# Shaping a minibinder against a Corynebacterium acyl carrier protein

Acyl carrier protein ferries growing fatty acid chains between enzymes, and the target here came from Corynebacterium. Its binding site was a largely helical surface, where acidic side chains mingled with hydrophobic ones.

Target sequence: MANDTTGISESAKQKLAAAMGGNAAQTSDAKAPESTEERVVSIVEDATGISREEISPKSSLDEDLSVDSLTLVDIAVRLEEEFNVEIEDEAINKIATVGQLVKLVEMRIS

Starting minibinder, 74 residues: SPPNLSGMSPEELREFRILAFLRGLKMFKKAYKIDPSVDPDEFAERYRDYLSDDLFREFRELLYKYVERVRAAQ

Predicted structure:
């Protein structure tokens, strides 16, 4: 990391050479970190067996994804572990869609 | 000691039991993950006074179903 407030021209040359030296791993690793939504959808996909291409924020957990009580609790526990948050039973009972689930998680981590 | 259910409307009581049901399932999964020797019958009895007879039966069945899923995945 360059100290731009105290930058030295030799340091800048080395950093430029390293970047131009085909640091493809940095370019390849320039993918954005997984969003909260992506991580939640991954957990829903794993718990339901339904491909993420068929999961959208408007997807109903009950009607579209056939999430029963056991699966819903499984998802909730996995989300608590993944994001290190607590999801109250009252909140779990009120969630109807994937988008609501994502927003619930976002509110807990912010 | 048993929960105090007096004063609840029918809708409040139904919601209370659904929440207890979900809480119990969540707690069993966490406990079983730490200690697979947890007895589903003994665990379920903690919730008997929180659930209707029908919900208690389903609760108990789901605890055993979870145990079977975990064992089959080994």
């Amino acid at each position: 990391m360059a100290n731009d407030t105290t930058g030295i021209s030799e340091s800048a040359k080395q950093k430029l050479a390293a970047a131009m030296g085909g640091n493809a791993a940095q370019t390849s690793d320039a993918k954005a970190p997984e969003s909260t939504e992506e991580r939640v959808v991954s957990i829903v996909e794993d718990a339901t067996g339904i491909s993420r291409e068929e999961i959208s924020p408007k997807s109903s957990l009950d009607e579209d994804l056939s999430v029963d009580s056991l699966t819903l609790v499984d998802i909730a526990v996995r989300l608590e572990e993944e994001f290190n948050v607590e999801i109250e039973d009252e909140a779990i009972n009120k969630i109807a869609t994937v988008g609501q689930l994502v927003k619930l998680v976002e509110m807990r981590i912010s | 000691s048993p929960p105090n259910l007096s004063g609840m409307s029918p809708e409040e009581l139904r919601e209370f039991r659904i929440l207890a049901f979900l809480r119990g399932l969540k707690m069993f999964k966490k406990a079983y993950k730490i200690d697979p020797s947890v007895d589903p019958d003994e665990f379920a009895e903690r919730y008997r006074d929180y659930l209707s007879d029908d919900l208690f039966r389903e609760f108990r069945e789901l605890l055993y179903k979870y145990v079977e899923r975990v064992r089959a995945a080994q």

All structures and binding effects described here were predicted by computation, and none was measured. Each mutant was compared with the reference, the best design up to that point, and its mutation was carried forward only where stated. Mutated positions always belong to the binder.

## Along the binder's first helix

With p.Glu15Gln, predicted binding was essentially unchanged. Neither the starting design nor this mutant could be placed reliably on the target, so removing the negative charge could not be linked to any contact.

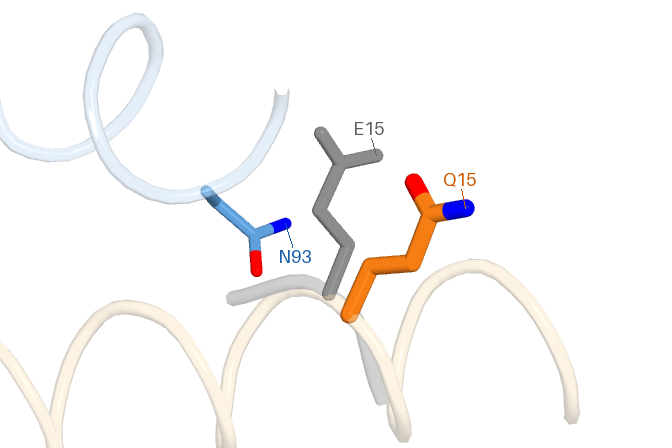
The p.Glu15Gln mutation near target Asn93, with the old side chain gray, the new one orange and target residues blue. Dashes in these pictures mark polar contacts in a single prediction; the description keeps to bonds found in a majority of the models.

The p.Lys30Val mutant was predicted to bind more weakly. A long, charged side chain became short and hydrophobic, but with no dependable model of either complex, the cause remained unclear.

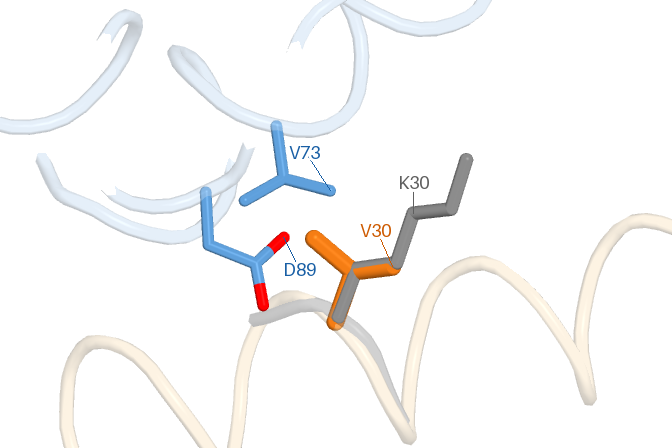
The p.Lys30Val mutation with target Val73 and Asp89, the old binder overlaid on the new pose.

Predicted affinity rose with p.Leu19Ile, and this mutant became the reference. The binder now took up a well-defined position, with Ile19 resting against target Asp89, Glu90 and Asn93. Isoleucine is the same size as leucine but branches closer to the backbone, a shape that may have fitted this patch better.

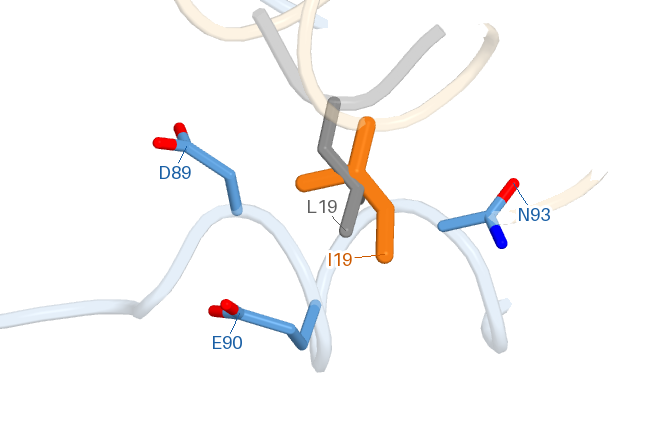
The p.Leu19Ile mutation beside target Asp89, Glu90 and Asn93.

## The third helix and target Asp68 to Leu70

The p.Leu62Val mutation reduced predicted binding. Leu62 had only grazed target Ser69 and Leu70, yet with the shorter valine the binder's placement became uncertain. Such light contacts did little to explain the loss.

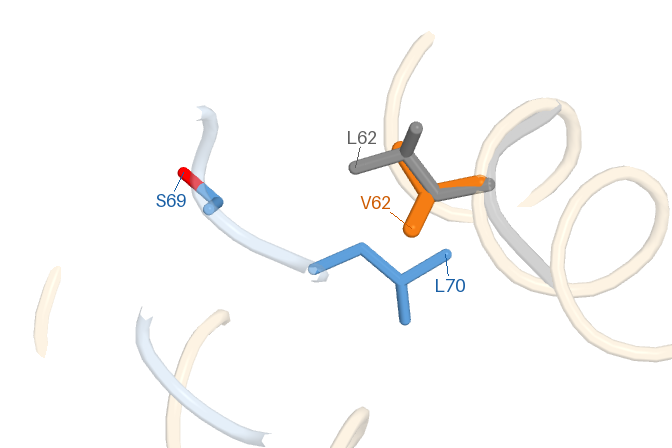
The p.Leu62Val mutant overlaid on the earlier pose, with target Ser69 and Leu70.

With p.Lys65Tyr, predicted affinity fell sharply. Lys65 had formed a salt bridge with target Asp68, and the mutant had no reliable binding arrangement. Neutral tyrosine cannot supply a positive charge, so losing that pairing was a likely cause.

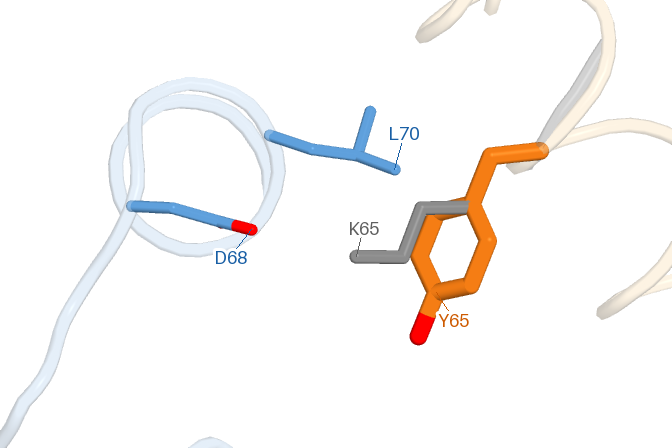
The p.Lys65Tyr mutant overlaid on the earlier pose, with target Asp68 and Leu70.

## The face and flanks of the first helix

The p.Lys30Tyr mutation left predicted binding about the same and was not kept. Lys30 had lacked a steady partner, whereas tyrosine lay against target Val77 and hydrogen-bonded to Glu80. These gains may have been offset by giving up a positive charge near an acidic surface.

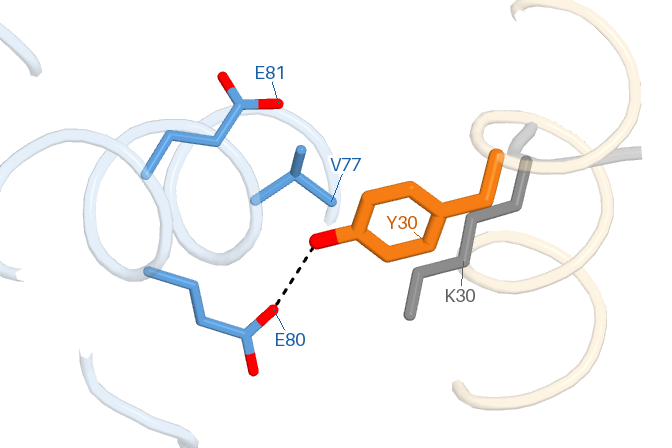
The p.Lys30Tyr mutation beside target Val77, Glu80 and Glu81.

The p.Glu15Leu mutant was predicted to bind much more weakly. Glu15 had only brushed target Asn93, but with leucine the complex was poorly defined. Glutamine had been tolerated in the starting design, so polarity may have mattered more here than negative charge.

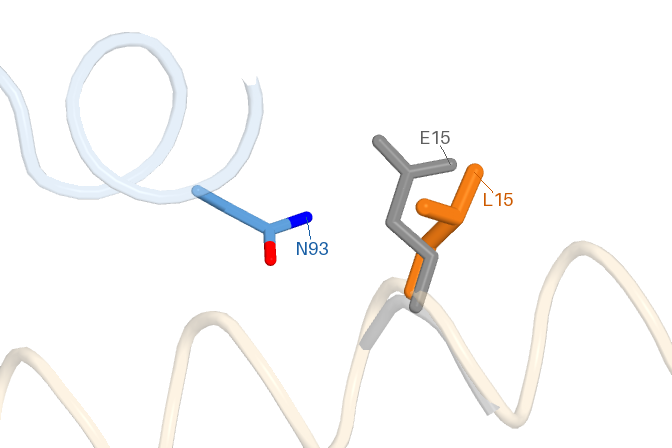
The p.Glu15Leu mutant overlaid on the earlier pose, with target Asn93.

Predicted binding was greatly reduced by p.Leu25Phe. Leu25 had nestled against target Ser69 and Val73, while the mutant found no convincing position. A larger, rigid ring probably did not fit the space that leucine filled.

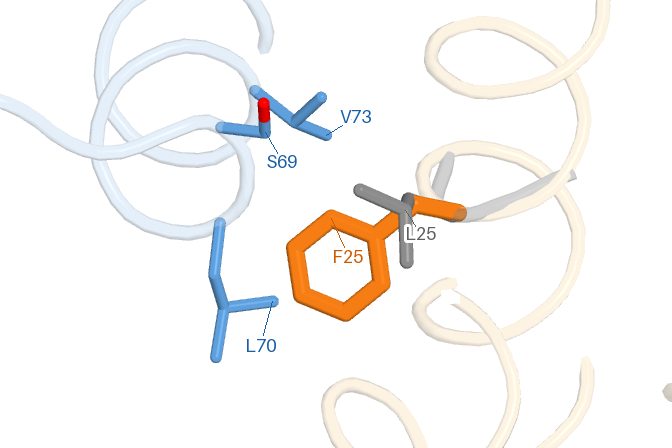
The p.Leu25Phe mutant overlaid on the earlier pose, with target Ser69, Leu70 and Val73.

After p.Ile19Trp, predicted affinity fell steeply. The fit of Ile19 against target Asp89, Glu90 and Asn93 gave way to an uncertain complex, suggesting that tryptophan's double ring was too bulky for this spot.

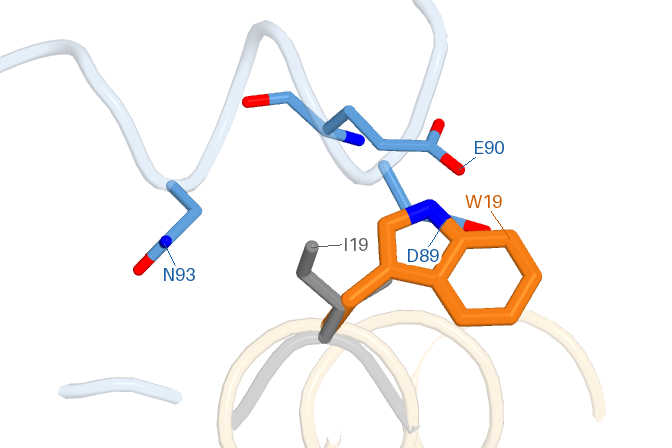
The p.Ile19Trp mutant overlaid on the earlier pose, with target Asp89, Glu90 and Asn93.

The p.Phe21Tyr mutation strongly reduced predicted binding. Phe21 had leaned on target Ser69, and adding a single hydroxyl left the binder without a trustworthy placement. That group may have lacked room or a hydrogen-bonding partner.

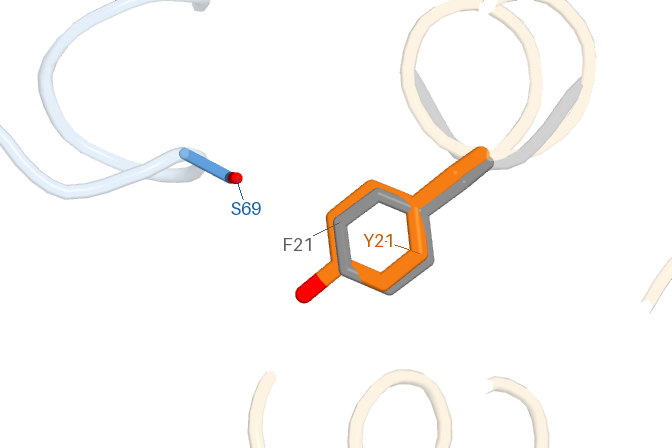
The p.Phe21Tyr mutant overlaid on the earlier pose, with target Ser69.

## Beside target Leu70

The p.Leu62Asn mutant was predicted to bind more tightly and became the reference, retaining Ile19. Where leucine had skimmed target Ser69 and Leu70, asparagine settled against Leu70. Binder Leu25 also reached target Leu70, and binder Arg69 gained a salt bridge to target Asp68, while binder Arg23 loosened from target Asp89. A small polar residue may have let the helices sit differently, spreading the benefit beyond the mutated position.

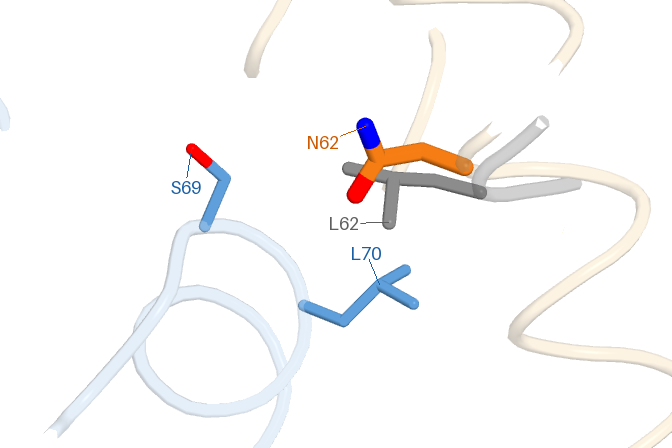
The p.Leu62Asn mutation beside target Ser69 and Leu70.

## The first helix between target Ser69 and Lys94

With p.Ile19Leu, which restored the original residue, predicted affinity fell sharply. In this reference Ile19 rested on target Glu90, whereas leucine met Asp89, Glu90 and Asn93, and binder Lys30 gained a salt bridge to target Glu80. The added contacts did not explain the decline, though the result agreed with the earlier preference for isoleucine.

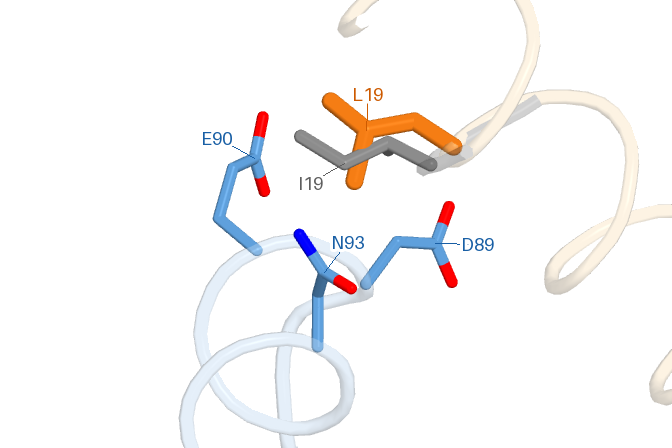
The p.Ile19Leu mutation beside target Asp89, Glu90 and Asn93.

The p.Leu22Asn mutant was predicted to bind far more weakly. Leu22 had sat against target Asn93, and with asparagine no dependable arrangement emerged. Burying an amide costs it its hydrogen bonds to water, a price this position may not have repaid.

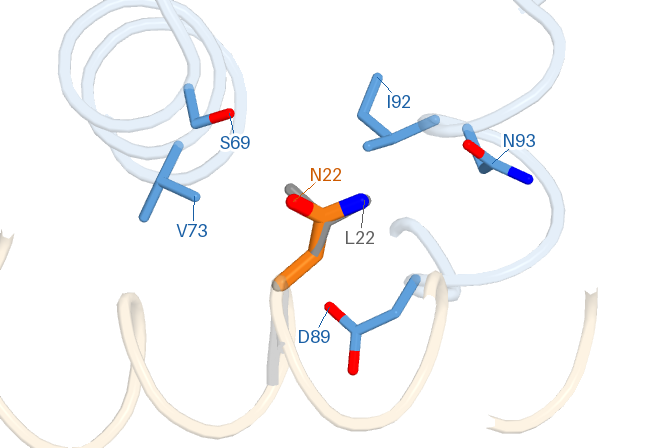
The p.Leu22Asn mutant overlaid on the earlier pose, with target Ser69, Val73, Asp89, Ile92 and Asn93.

At the same position, p.Leu22Phe greatly reduced predicted binding. The ring traded leucine's contact with target Asn93 for Ser69, Leu72, Val73 and Ile92. Binder Arg23 regained its packing against target Asp89, but binder Asn62 lost target Leu70. The extra bulk may have shifted the binder, and together the two mutants suggested a need for both hydrophobicity and moderate size.

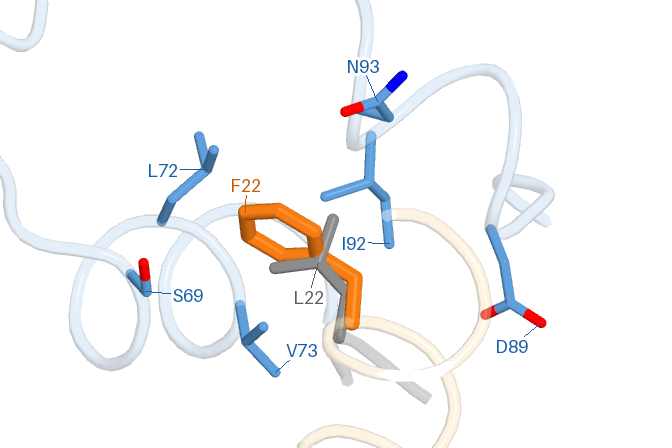
The p.Leu22Phe mutation among target Ser69, Leu72, Val73, Asp89, Ile92 and Asn93.

Predicted affinity fell a long way with p.Phe21Gly. Phe21 made only light contact with target Ser69 in this reference, while glycine grazed Val73 with the binder sitting differently. The ring may have supported the binder's own fold, and glycine also tends to destabilize helices.

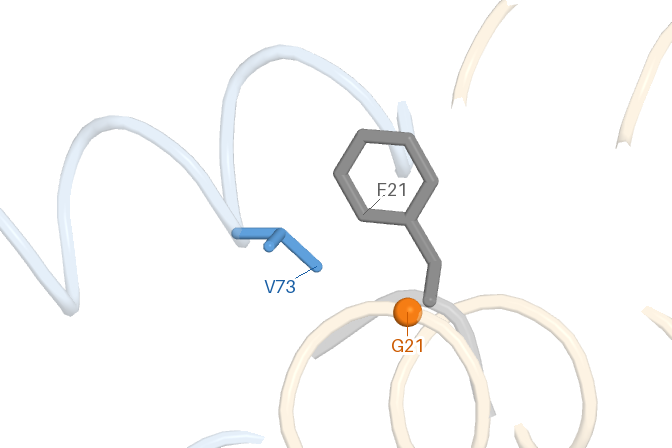
The p.Phe21Gly mutation with target Val73, the old binder overlaid on the new pose.

The p.Arg23His mutant was predicted to bind more weakly. Arginine had scarcely reached target Asp89, whereas histidine pressed against it and formed a hydrogen bond. Histidine is mostly neutral, so the closer contact may not have made up for arginine's longer-range attraction to the acidic patch.

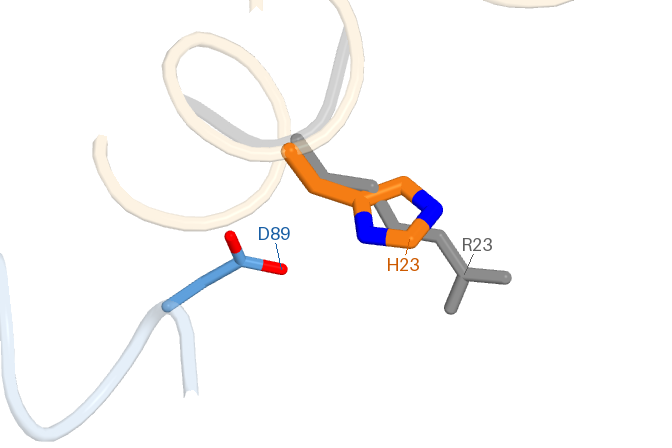
The p.Arg23His mutation beside target Asp89.

With p.Glu15Arg, predicted binding was severely reduced. Glu15 had lightly touched target Asn93 and Lys94, and the mutant could not be positioned reliably. Repulsion from Lys94 was one possible cause, although it would not account for the earlier loss with leucine.

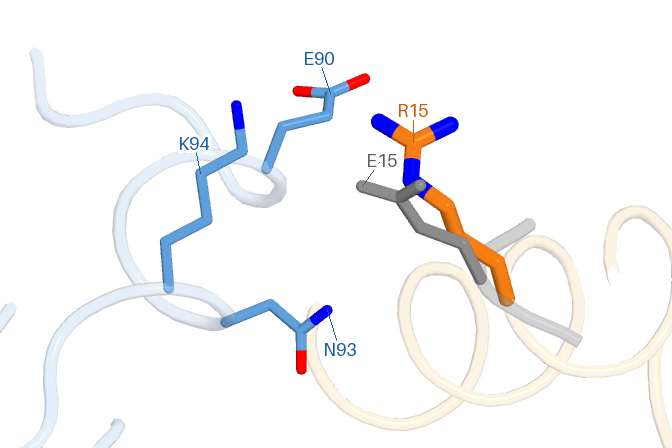
The p.Glu15Arg mutation near target Glu90, Asn93 and Lys94.

## The target helix from Leu70 to Val77

The p.Asn62Phe mutant was predicted to bind much more weakly. Asn62 had rested on target Leu70, while phenylalanine left the complex ill-defined. Leucine, valine and phenylalanine had now all fared worse than asparagine, suggesting that a small polar side chain suited this position despite its hydrophobic neighbor.

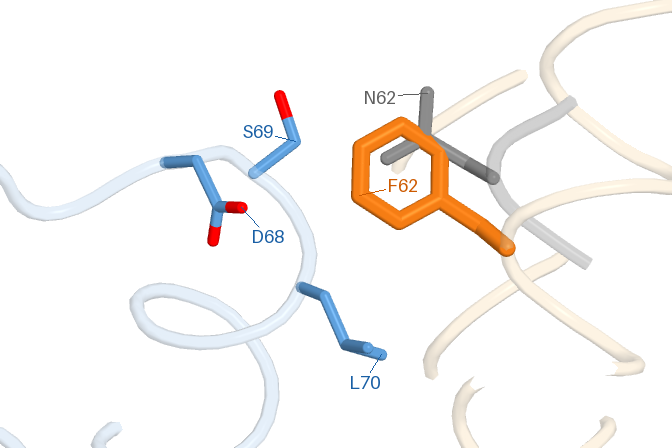
The p.Asn62Phe mutation near target Asp68, Ser69 and Leu70.

With p.Lys29Ile, predicted affinity rose sharply, and the mutation was kept. Lys29 had formed a salt bridge with target Asp74 and lain against Val77, whereas isoleucine covered Val73, Asp74 and Val77. A hydrophobic fit against the two valines was apparently worth more than the charge pair.

Elsewhere, binder Leu22, Arg23 and Lys30 gained packing against target Val73, Asp89 and Val77, respectively. Binder Asn62 lost its packing on target Leu70, and binder Arg69 its salt bridge to target Asp68, suggesting that the interface now relied more on the first helix.

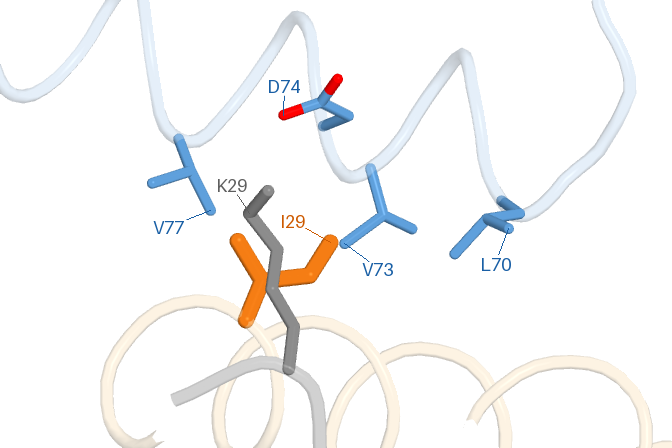
The p.Lys29Ile mutation beside target Leu70, Val73, Asp74 and Val77.

## The interface as a whole

The best design combined p.Leu19Ile, p.Leu62Asn and p.Lys29Ile. It was predicted to bind far more tightly than the starting design, and its interface was modelled with confidence.

Final sequence: SPPNLSGMSPEELREFRIIAFLRGLKMFIKAYKIDPSVDPDEFAERYRDYLSDDLFREFRENLYKYVERVRAAQ

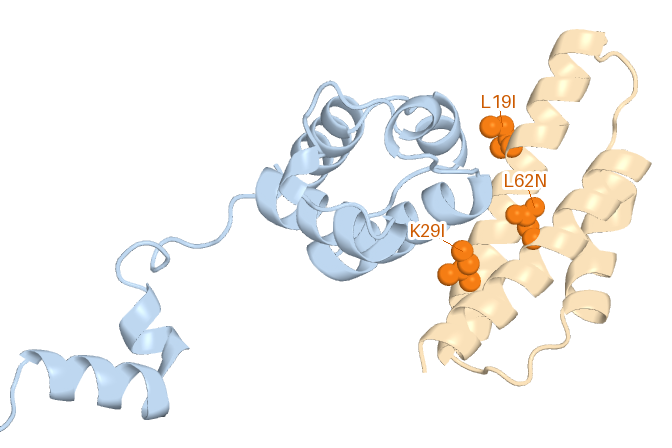
The final complex, with the target pale blue, the binder pale orange and side chains that differ from the start as orange spheres.

The predictions favored a first helix with a stripe of medium-sized aliphatic side chains. Binder Ile19 lay against target Asp89, Glu90 and Asn93, while binder Leu22, Leu25 and Ile29 gathered around target Val73.

Positive charges flanked that stripe and met the target's acids: binder Arg23 paired with Asp89, Lys26 with Glu80 and Asp89, Lys30 with Glu80, and Lys33 with Glu81. From the third helix, Lys65 paired with target Asp68, Tyr66 rested on target Leu70, and Arg69 hydrogen-bonded to target Thr71. Binder Lys26, Lys33, Tyr66 and Arg69 were never mutated, so their individual importance went untested.

Around the edges, the predictions favored a small polar residue at binder position 62, phenylalanine at 21, and glutamate or possibly glutamine at 15. They argued against aromatic rings at 19, 22, 25 and 62, leucine at 19, asparagine at 22, and giving up the positive charge at 23 or 65. Above all, they favored compact hydrophobic side chains over the target's valines, bordered by lysines and arginines that could reach its acidic residues.